The nanobody covered one face of a helix in a prevent-host-death protein from Gammaproteobacteria, along with neighboring strands and loops. The helix presented acidic side chains interspersed with leucines and basic residues, while the adjoining surface offered valines and aromatic rings.

Target sequence: MREVVKAMSQRAAREALGSPENFNGGVYVTKNGTPELFITTAADRAQELADLHQAREDKALVKLVALATQDIGRKGRSYSEDEALTLLRAART

Starting nanobody: QVQLQESGGGLVQAGGSLRLSCTTSGFDFSEYTMSWFRQAPGEEREFVGKIGPNGKFTRYADSVKGRFTISRDNAKNTFYLQMNSLKTEDTAVYYCAASSPLRPPDDWGQGTQVTVSS

Computed backbone of the complex, before any changes:
């Protein structure tokens, strides 16, 4: 398997700047065949970061529920604010 | 070992539909942006679309907007491409790829052939 994302020369990238669609999926800008820059749209950057943050929160919540379910099954108790925060931080590892 | 495996390719009539799957293992799928690319003979690999780690962010090439839909199922470590209203120019080898968000893909599948006949 070879070839990966789009790549373009610095000159081609300069000419493409007027149309953000030219950078869909991310584009490397090369200098003498070596990737030097990576360009994506600001909107895509913001939306992708928000999506990642949400994925991480969902994963942490699943871990928190699993830990709490295990503890409830053994102890049948509720959690204080400090205990819940500690579990949330542990679930994010 | 990072593994990406495409499936679902084949021969289909123009105007028809096809659904591709990409199953993954060896990495934390829920942390990755997943992409579809395609490559016709003698051409450069072309971006088709991508989907963010949670599945809320999607981006499509203009040539496939309204016809193709990307989705993912993080519980199954699987990523999909639903292709509708297929055209002969959609004929290509389709590749799934994985990347950290905001980065180009580093890991690729071996590809699955889609052939659209008129």
């Amino acid at each position: 398997m070879r070839e990966v994302v789009k790549a373009m020369s610095q000159r081609a990238a300069r000419e493409a700047l007027g149309s953000p669609e030219n950078f869909n999926g991310g584009v490397y800008v090369t200098k003498n065949g070596t990737p030097e820059l990576f360009i994506t749209t600001a909107a895509d950057r913001a939306q992708e970061l928000a999506d990642l943050h949400q994925a991480r929160e969902d994963k942490a919540l699943v871990k928190l529920v699993a830990l709490a379910t295990q503890d409830i099954g053994r102890k049948g108790r509720s959690y204080s604010e400090d205990e819940a925060l500690t579990l949330l931080r542990a679930a994010r590892t | 070992q990072v593994q990406l495996q495409e499936s679902g390719g084949g021969l289909v009539q123009a105007g028809g539909s096809l659904r591709l799957s990409c199953t993954t293992s060896g990495f934390d799928f829920s942390e990755y942006t997943m992409s579809w690319f395609r490559q016709a003979p003698g051409e450069e690999r072309e971006f088709v679309g991508k989907i963010g780690p949670n599945g809320k962010f999607t981006r499509y090439a203009d040539s496939v907007k309204g016809r193709f839909t990307i989705s993912r199922d993080n519980a199954k470590n699987t990523f999909y491409l639903q292709m509708n209203s297929l055209k002969t120019e959609d004929t290509a080898v389709y590749y799934c790829a994985a990347s950290s968000p905001l980065r180009p893909p580093d890991d690729w599948g071996q590809g699955t052939q889609v052939t659209v006949s008129s």

All structures and outcomes were computed, and none was checked by experiment. Residues are numbered sequentially along each chain, without an antibody numbering scheme. Replacements were always in the binder, and each mutant was compared with the parent sequence, meaning the best design up to that point.

## Mutant 1

With p.Asn54Ser, p.Lys56Arg and p.Phe57Arg in CDR2, the modelled interface improved. Ser54 kept a backbone hydrogen bond to target Asp51 and added one through its hydroxyl, while binder Arg56 formed a salt bridge with target Asp58. Arg57 hydrogen-bonded to target Gln47 but lost the ring's packing against target Asp44 and Glu48. The new polar contacts plausibly suited the acidic helix, although the pose shifted and no replacement was tested alone. This mutant became the parent sequence.

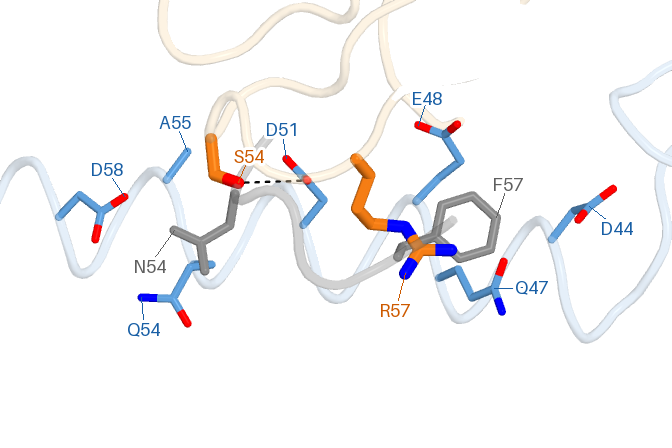
Replacements p.Asn54Ser and p.Phe57Arg near target Gln47, Asp51 and Gln54, with old side chains gray, new ones orange and target residues blue. The close-ups each come from a single predicted structure, whose polar contacts are dashed; the discussion ignores those that don't recur across predictions.

## Mutant 2

Combining p.Lys50Arg, p.Arg57Phe and p.Ser99Thr left the score essentially unchanged. Position 50 traded its salt bridge with target Glu48 for a hydrogen bond to the backbone of target Gly25. In the shifted pose, Phe57 still lay against target Gln47 and Asp51, and position 99 remained without lasting contact. The parent sequence was kept.

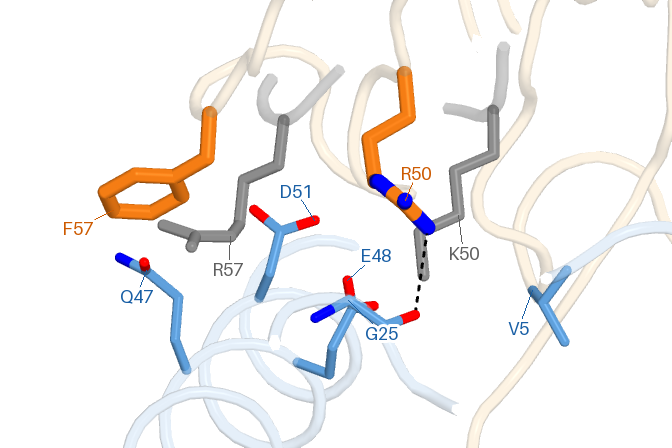
Replacements p.Arg57Phe and p.Lys50Arg with target Gly25, Gln47, Glu48 and Asp51.

## Mutant 3

The mutant carrying p.Ser30Ala, p.Ser54Asp and p.Pro104Asp was far inferior by the score. It could not be placed reliably, so any explanation rested on the parent's contacts. Asp54 may have been repelled by target Asp51, and Asp104 introduced charge where proline had rested against target Tyr28 and Phe38.

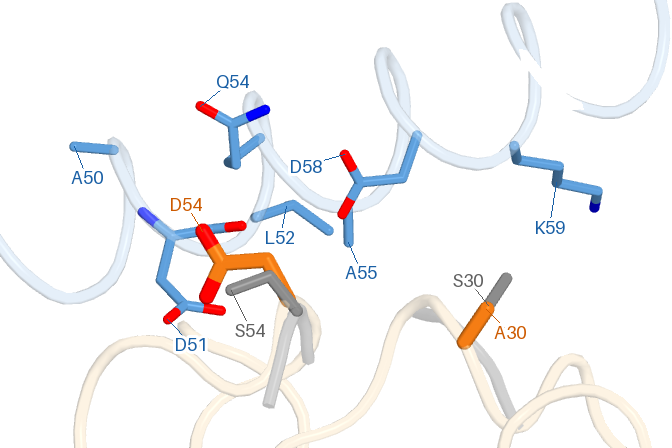
Replacements p.Ser54Asp and p.Ser30Ala, overlaid on the parent pose, near target Asp51 and Lys59.

## Mutant 4

Together, p.Ser30Asp, p.Arg57Ser and p.Pro104Gly were computed to be roughly neutral and were not retained. As the pose shifted, Asp30 gained a salt bridge to target Lys59, and Ser57 hydrogen-bonded to target Asp51 instead of Gln47. Gly104 lost most of proline's contact with the target's aromatic rings, perhaps offsetting the gains.

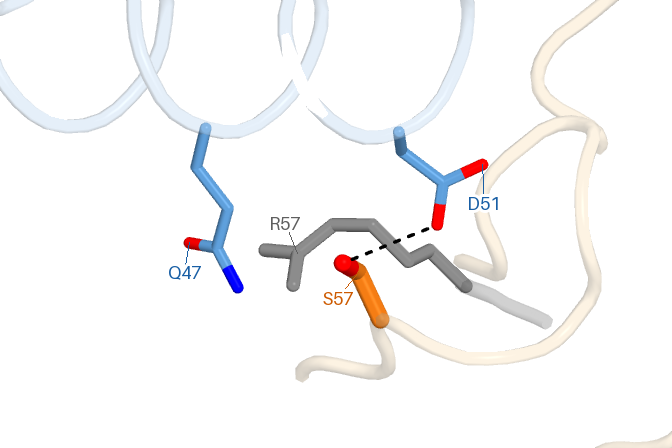
Replacement p.Arg57Ser beside target Gln47 and Asp51.

## Mutant 5

With p.Pro53Phe alone, the modelled interface deteriorated sharply. Pro53 had sat against target Asp51 and Leu52, whereas the mutant had no dependable pose. Phenylalanine was probably too bulky there, or the loop needed proline's rigidity.

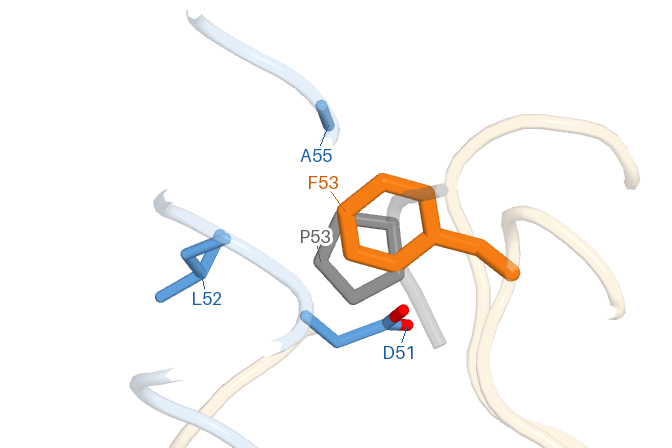
Replacement p.Pro53Phe beside target Asp51, Leu52 and Ala55.

## Mutant 6

The set p.Glu31Trp, p.Arg56Gln and p.Arg57Gln was computed to be strongly unfavorable. In the parent, CDR1 Glu31 had paired with target Arg56, and binder Arg56 with target Asp58. Removing both salt bridges may explain why no credible complex emerged.

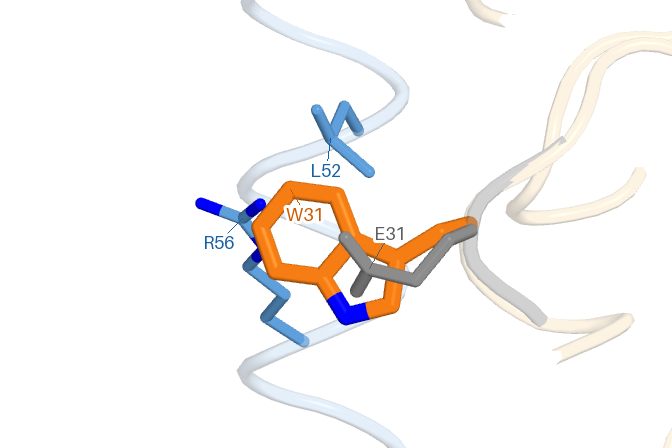
Replacement p.Glu31Trp, overlaid on the parent pose, near target Leu52 and Arg56.

## Mutant 7

After p.Ser54Asp, p.Arg57Lys and p.Pro105Gly, the modelled interface deteriorated, and its geometry became uncertain. A carboxylate again replaced the hydroxyl that had bonded to target Asp51, suggesting repulsion. Pro105 had only grazed target Tyr28, though glycine could have loosened CDR3.

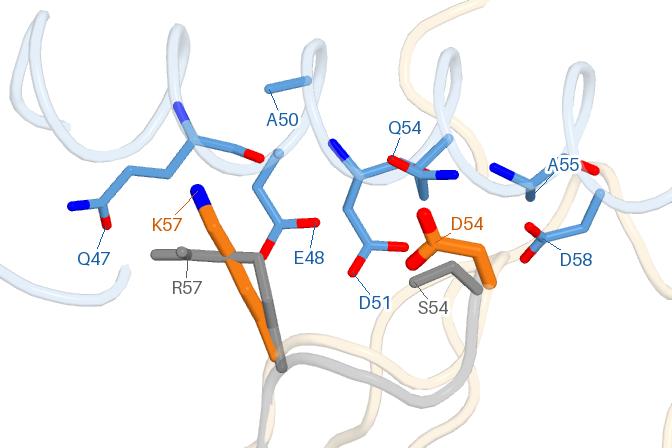
Replacements p.Ser54Asp and p.Arg57Lys, overlaid on the parent pose, near target Gln47 and Asp51.

## Mutant 8

Introducing p.Lys50Arg, p.Ser54Ala and p.Pro105Phe gave a mutant inferior by the score, with no trustworthy pose. Alanine could not supply serine's side-chain hydrogen bond to target Asp51, and Phe105 added considerable bulk. Either seemed a likelier cause than Arg50, which mutant 2 had tolerated.

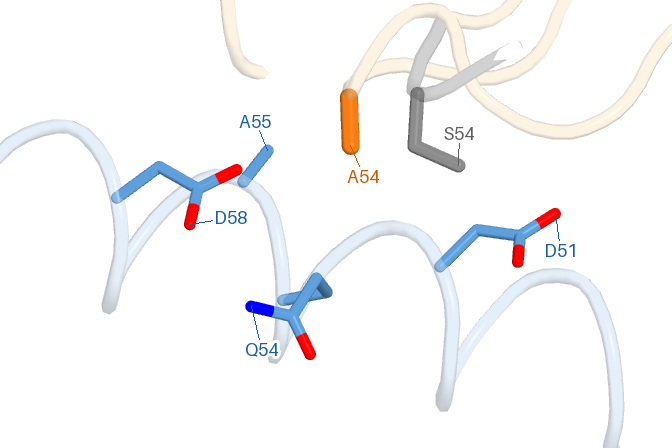
Replacement p.Ser54Ala beside target Asp51, Gln54 and Ala55.

## Mutant 9

The replacements p.Asp28Glu, p.Arg56Thr and p.Pro104Ile were computed to be unfavorable, and the new contacts could not be assigned. Glu28 preserved the charge that had paired with target Lys59, but Thr56 could not form a salt bridge with target Asp58. Branched Ile104 may also have fitted target Tyr28 and Phe38 less well than proline.

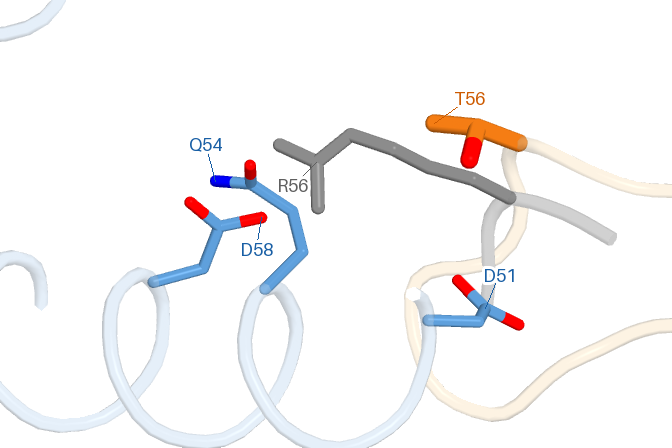
Replacement p.Arg56Thr beside target Asp51, Gln54 and Asp58.

## Mutant 10

With p.Lys50Arg, p.Arg57Phe and p.Arg103Leu, the modelled interface held about level, and the parent sequence stood. The salt bridge from position 50 moved from target Glu48 to Glu3, possibly an even exchange. Phe57 maintained packing against target Gln47 and Asp51, and neither residue at 103 engaged the target consistently.

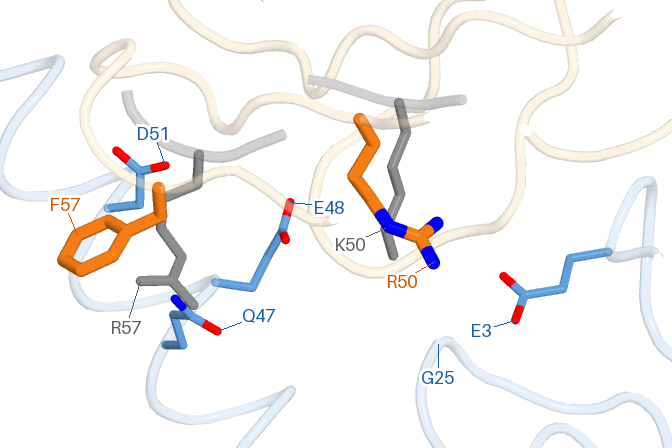
Replacements p.Arg57Phe and p.Lys50Arg with target Glu3, Gln47, Glu48 and Asp51.

## Mutant 11

A mutant bearing p.Glu31Asp, p.Ser54Tyr and p.Arg56Leu was markedly inferior by the score and lacked a reliable placement. Tyrosine may have crowded the spot where serine had met target Asp51, Gln54 and Ala55. Leu56 removed the charge facing target Asp58, and Asp31 shortened the reach toward target Arg56.

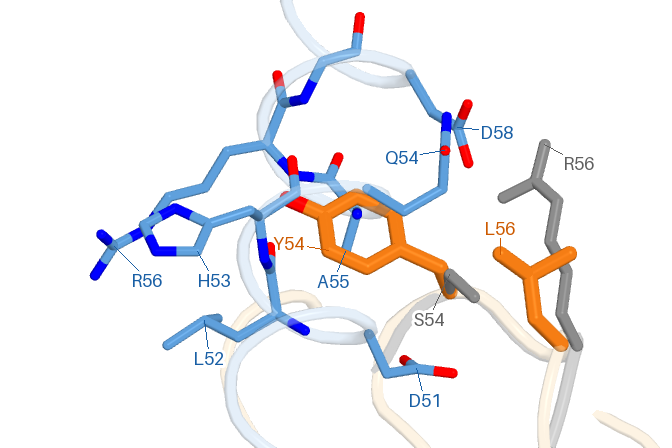
Replacements p.Ser54Tyr and p.Arg56Leu, overlaid on the parent pose, near target Asp51, Gln54 and Asp58.

## Mutant 12

Under p.Glu31Gly, p.Arg57Lys and p.Arg59Gly, the modelled interface deteriorated, leaving the pose in doubt. The glycines removed side chains that had formed salt bridges with target Arg56 and Glu3, respectively. Those losses, or the added flexibility, probably mattered more than the conservative change at 57.

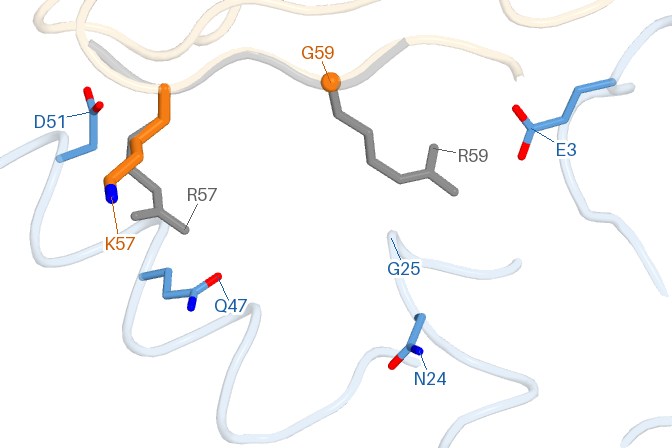
Replacements p.Arg57Lys and p.Arg59Gly, overlaid on the parent pose, near target Glu3, Gln47 and Asp51.

## Mutant 13

The adjacent replacements p.Ser54Arg, p.Gly55Asp and p.Arg56Leu were computed to be unfavorable. No convincing pose was found, but the serine hydroxyl bonded to target Asp51 and the charge paired with target Asp58 were both gone. Asp55 may also have been repelled by target Asp51, which glycine had lightly brushed.

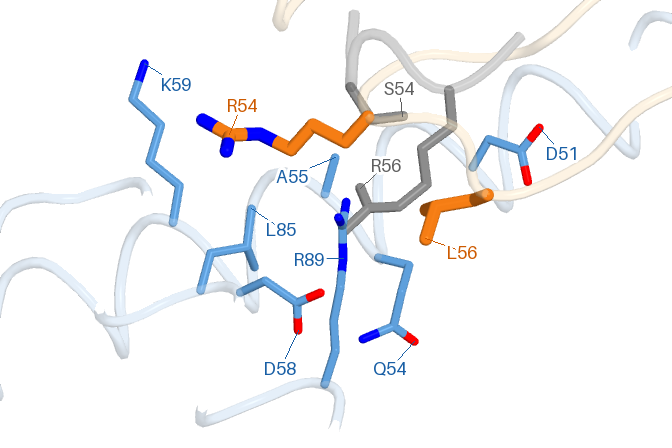
Replacements p.Ser54Arg and p.Arg56Leu with target Asp51, Gln54 and Asp58.

## Mutant 14

The combination p.Asp28Gln, p.Arg57Trp and p.Arg59Tyr scored on a par with the parent sequence, which was retained. Gln28 reduced the salt bridge with target Lys59 to a hydrogen bond, and Tyr59 met target Asn24 instead of Glu3. In the altered pose, Trp57 spread across target Asp44, Gln47, Glu48 and Asp51, perhaps compensating for the lost charge pairs.

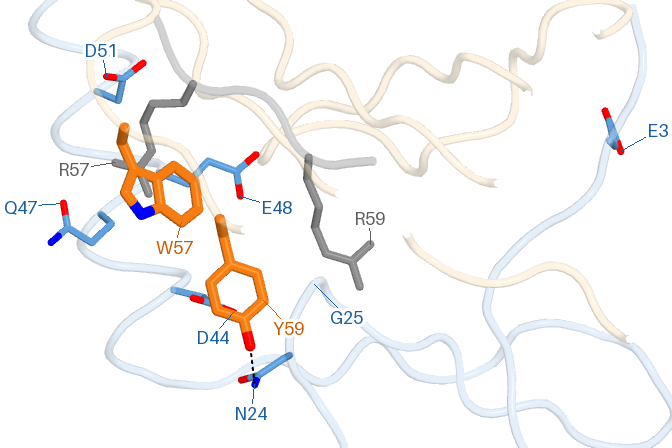
Replacements p.Arg57Trp and p.Arg59Tyr with target Asn24, Asp44, Gln47 and Asp51.

## Mutant 15

The mutant with p.Arg57Phe, p.Arg59Thr and p.Leu102Tyr was superior by the score and became the parent sequence. In CDR3, Leu102 had touched target Arg45, whereas Tyr102 lay against target Leu49 and Leu52. Phe57 touched only target Gln47, and Thr59 gave up the salt bridge to target Glu3 but removed a positive charge near target Lys6. The pose shifted, and framework Arg45 paired with target Glu3. Covering the leucines with an aromatic ring plausibly helped, though its effect was not isolated.

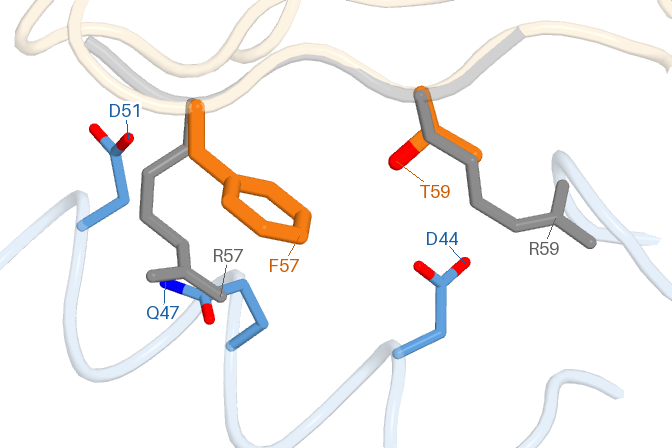
Replacements p.Arg57Phe and p.Arg59Thr near target Asp44, Gln47 and Asp51, with the earlier binder overlaid on the new pose.

## Mutant 16

On adding p.Arg56Gln, p.Phe57Ala and p.Pro101Asp, the modelled interface deteriorated severely, and no pose could be trusted. Pro101 had nestled against target Glu48, Leu49 and Leu52, an acidic and hydrophobic setting probably ill suited to aspartate. The other replacements removed the charge facing target Asp58 and the ring against target Gln47.

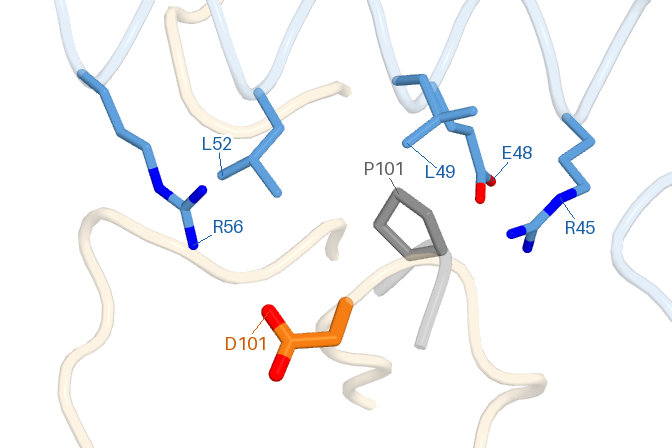
Replacement p.Pro101Asp, overlaid on the parent pose, near target Glu48, Leu49 and Leu52.

## Mutant 17

The single replacement p.Thr59Arg was computed to be favorable and was carried forward. Threonine had made no lasting contact, whereas the restored arginine lay against target Asp44 and formed a salt bridge with it. Binder Thr33 and Arg56 also gained hydrogen bonds to target Glu48 and Asp51, respectively. In this background, a long cationic side chain apparently suited the acidic helix.

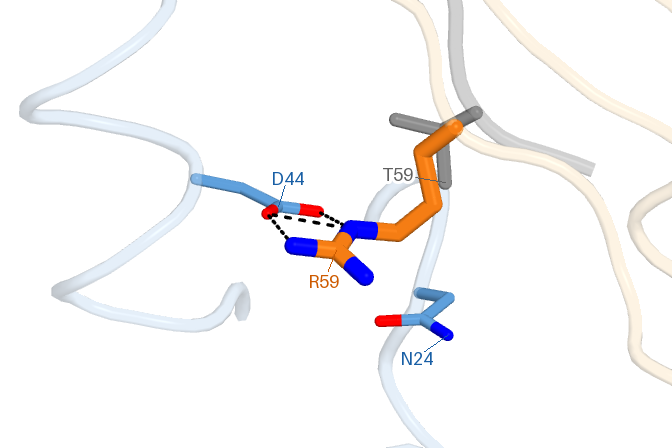
Replacement p.Thr59Arg beside target Asn24 and Asp44.

## The resulting design

Mutant 17 was the best overall and was far superior to the start by the score. Its net replacements were p.Asn54Ser, p.Lys56Arg and p.Leu102Tyr.

Final nanobody: QVQLQESGGGLVQAGGSLRLSCTTSGFDFSEYTMSWFRQAPGEEREFVGKIGPSGRFTRYADSVKGRFTISRDNAKNTFYLQMNSLKTEDTAVYYCAASSPYRPPDDWGQGTQVTVSS

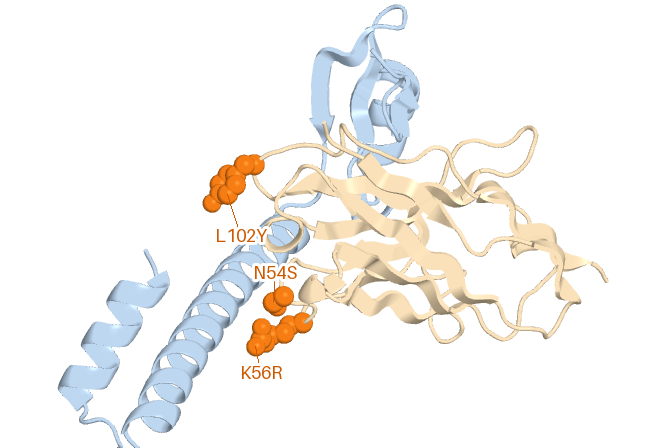
The final complex, with the target pale blue, the binder pale orange and side chains differing from the start as orange spheres.

The predictions favored a binder that complemented the charges along the helix. Binder Lys50, Arg56 and Arg59 met the acids at target Asp44, Glu48 and Asp58, while binder Asp28 and Glu31 met target Lys59 and Arg56. Compact Pro53 and the small hydrogen-bond donor Ser54 fitted around target Asp51. In CDR3, Pro101 and Tyr102 covered target Leu49, and Pro104 covered target Tyr28 and Phe38, while framework Phe37 and Trp108 lay against the target's N-terminal segment. Position 57 held phenylalanine but tolerated varied side chains.

The predictions most clearly disfavored phenylalanine at binder position 53. On evidence from combined replacements only, they also argued against losing Glu31, Ser54 or Arg56 from the binder, and against placing aspartate at 54, 55, 101 or 104, beside the target's acidic or hydrophobic residues.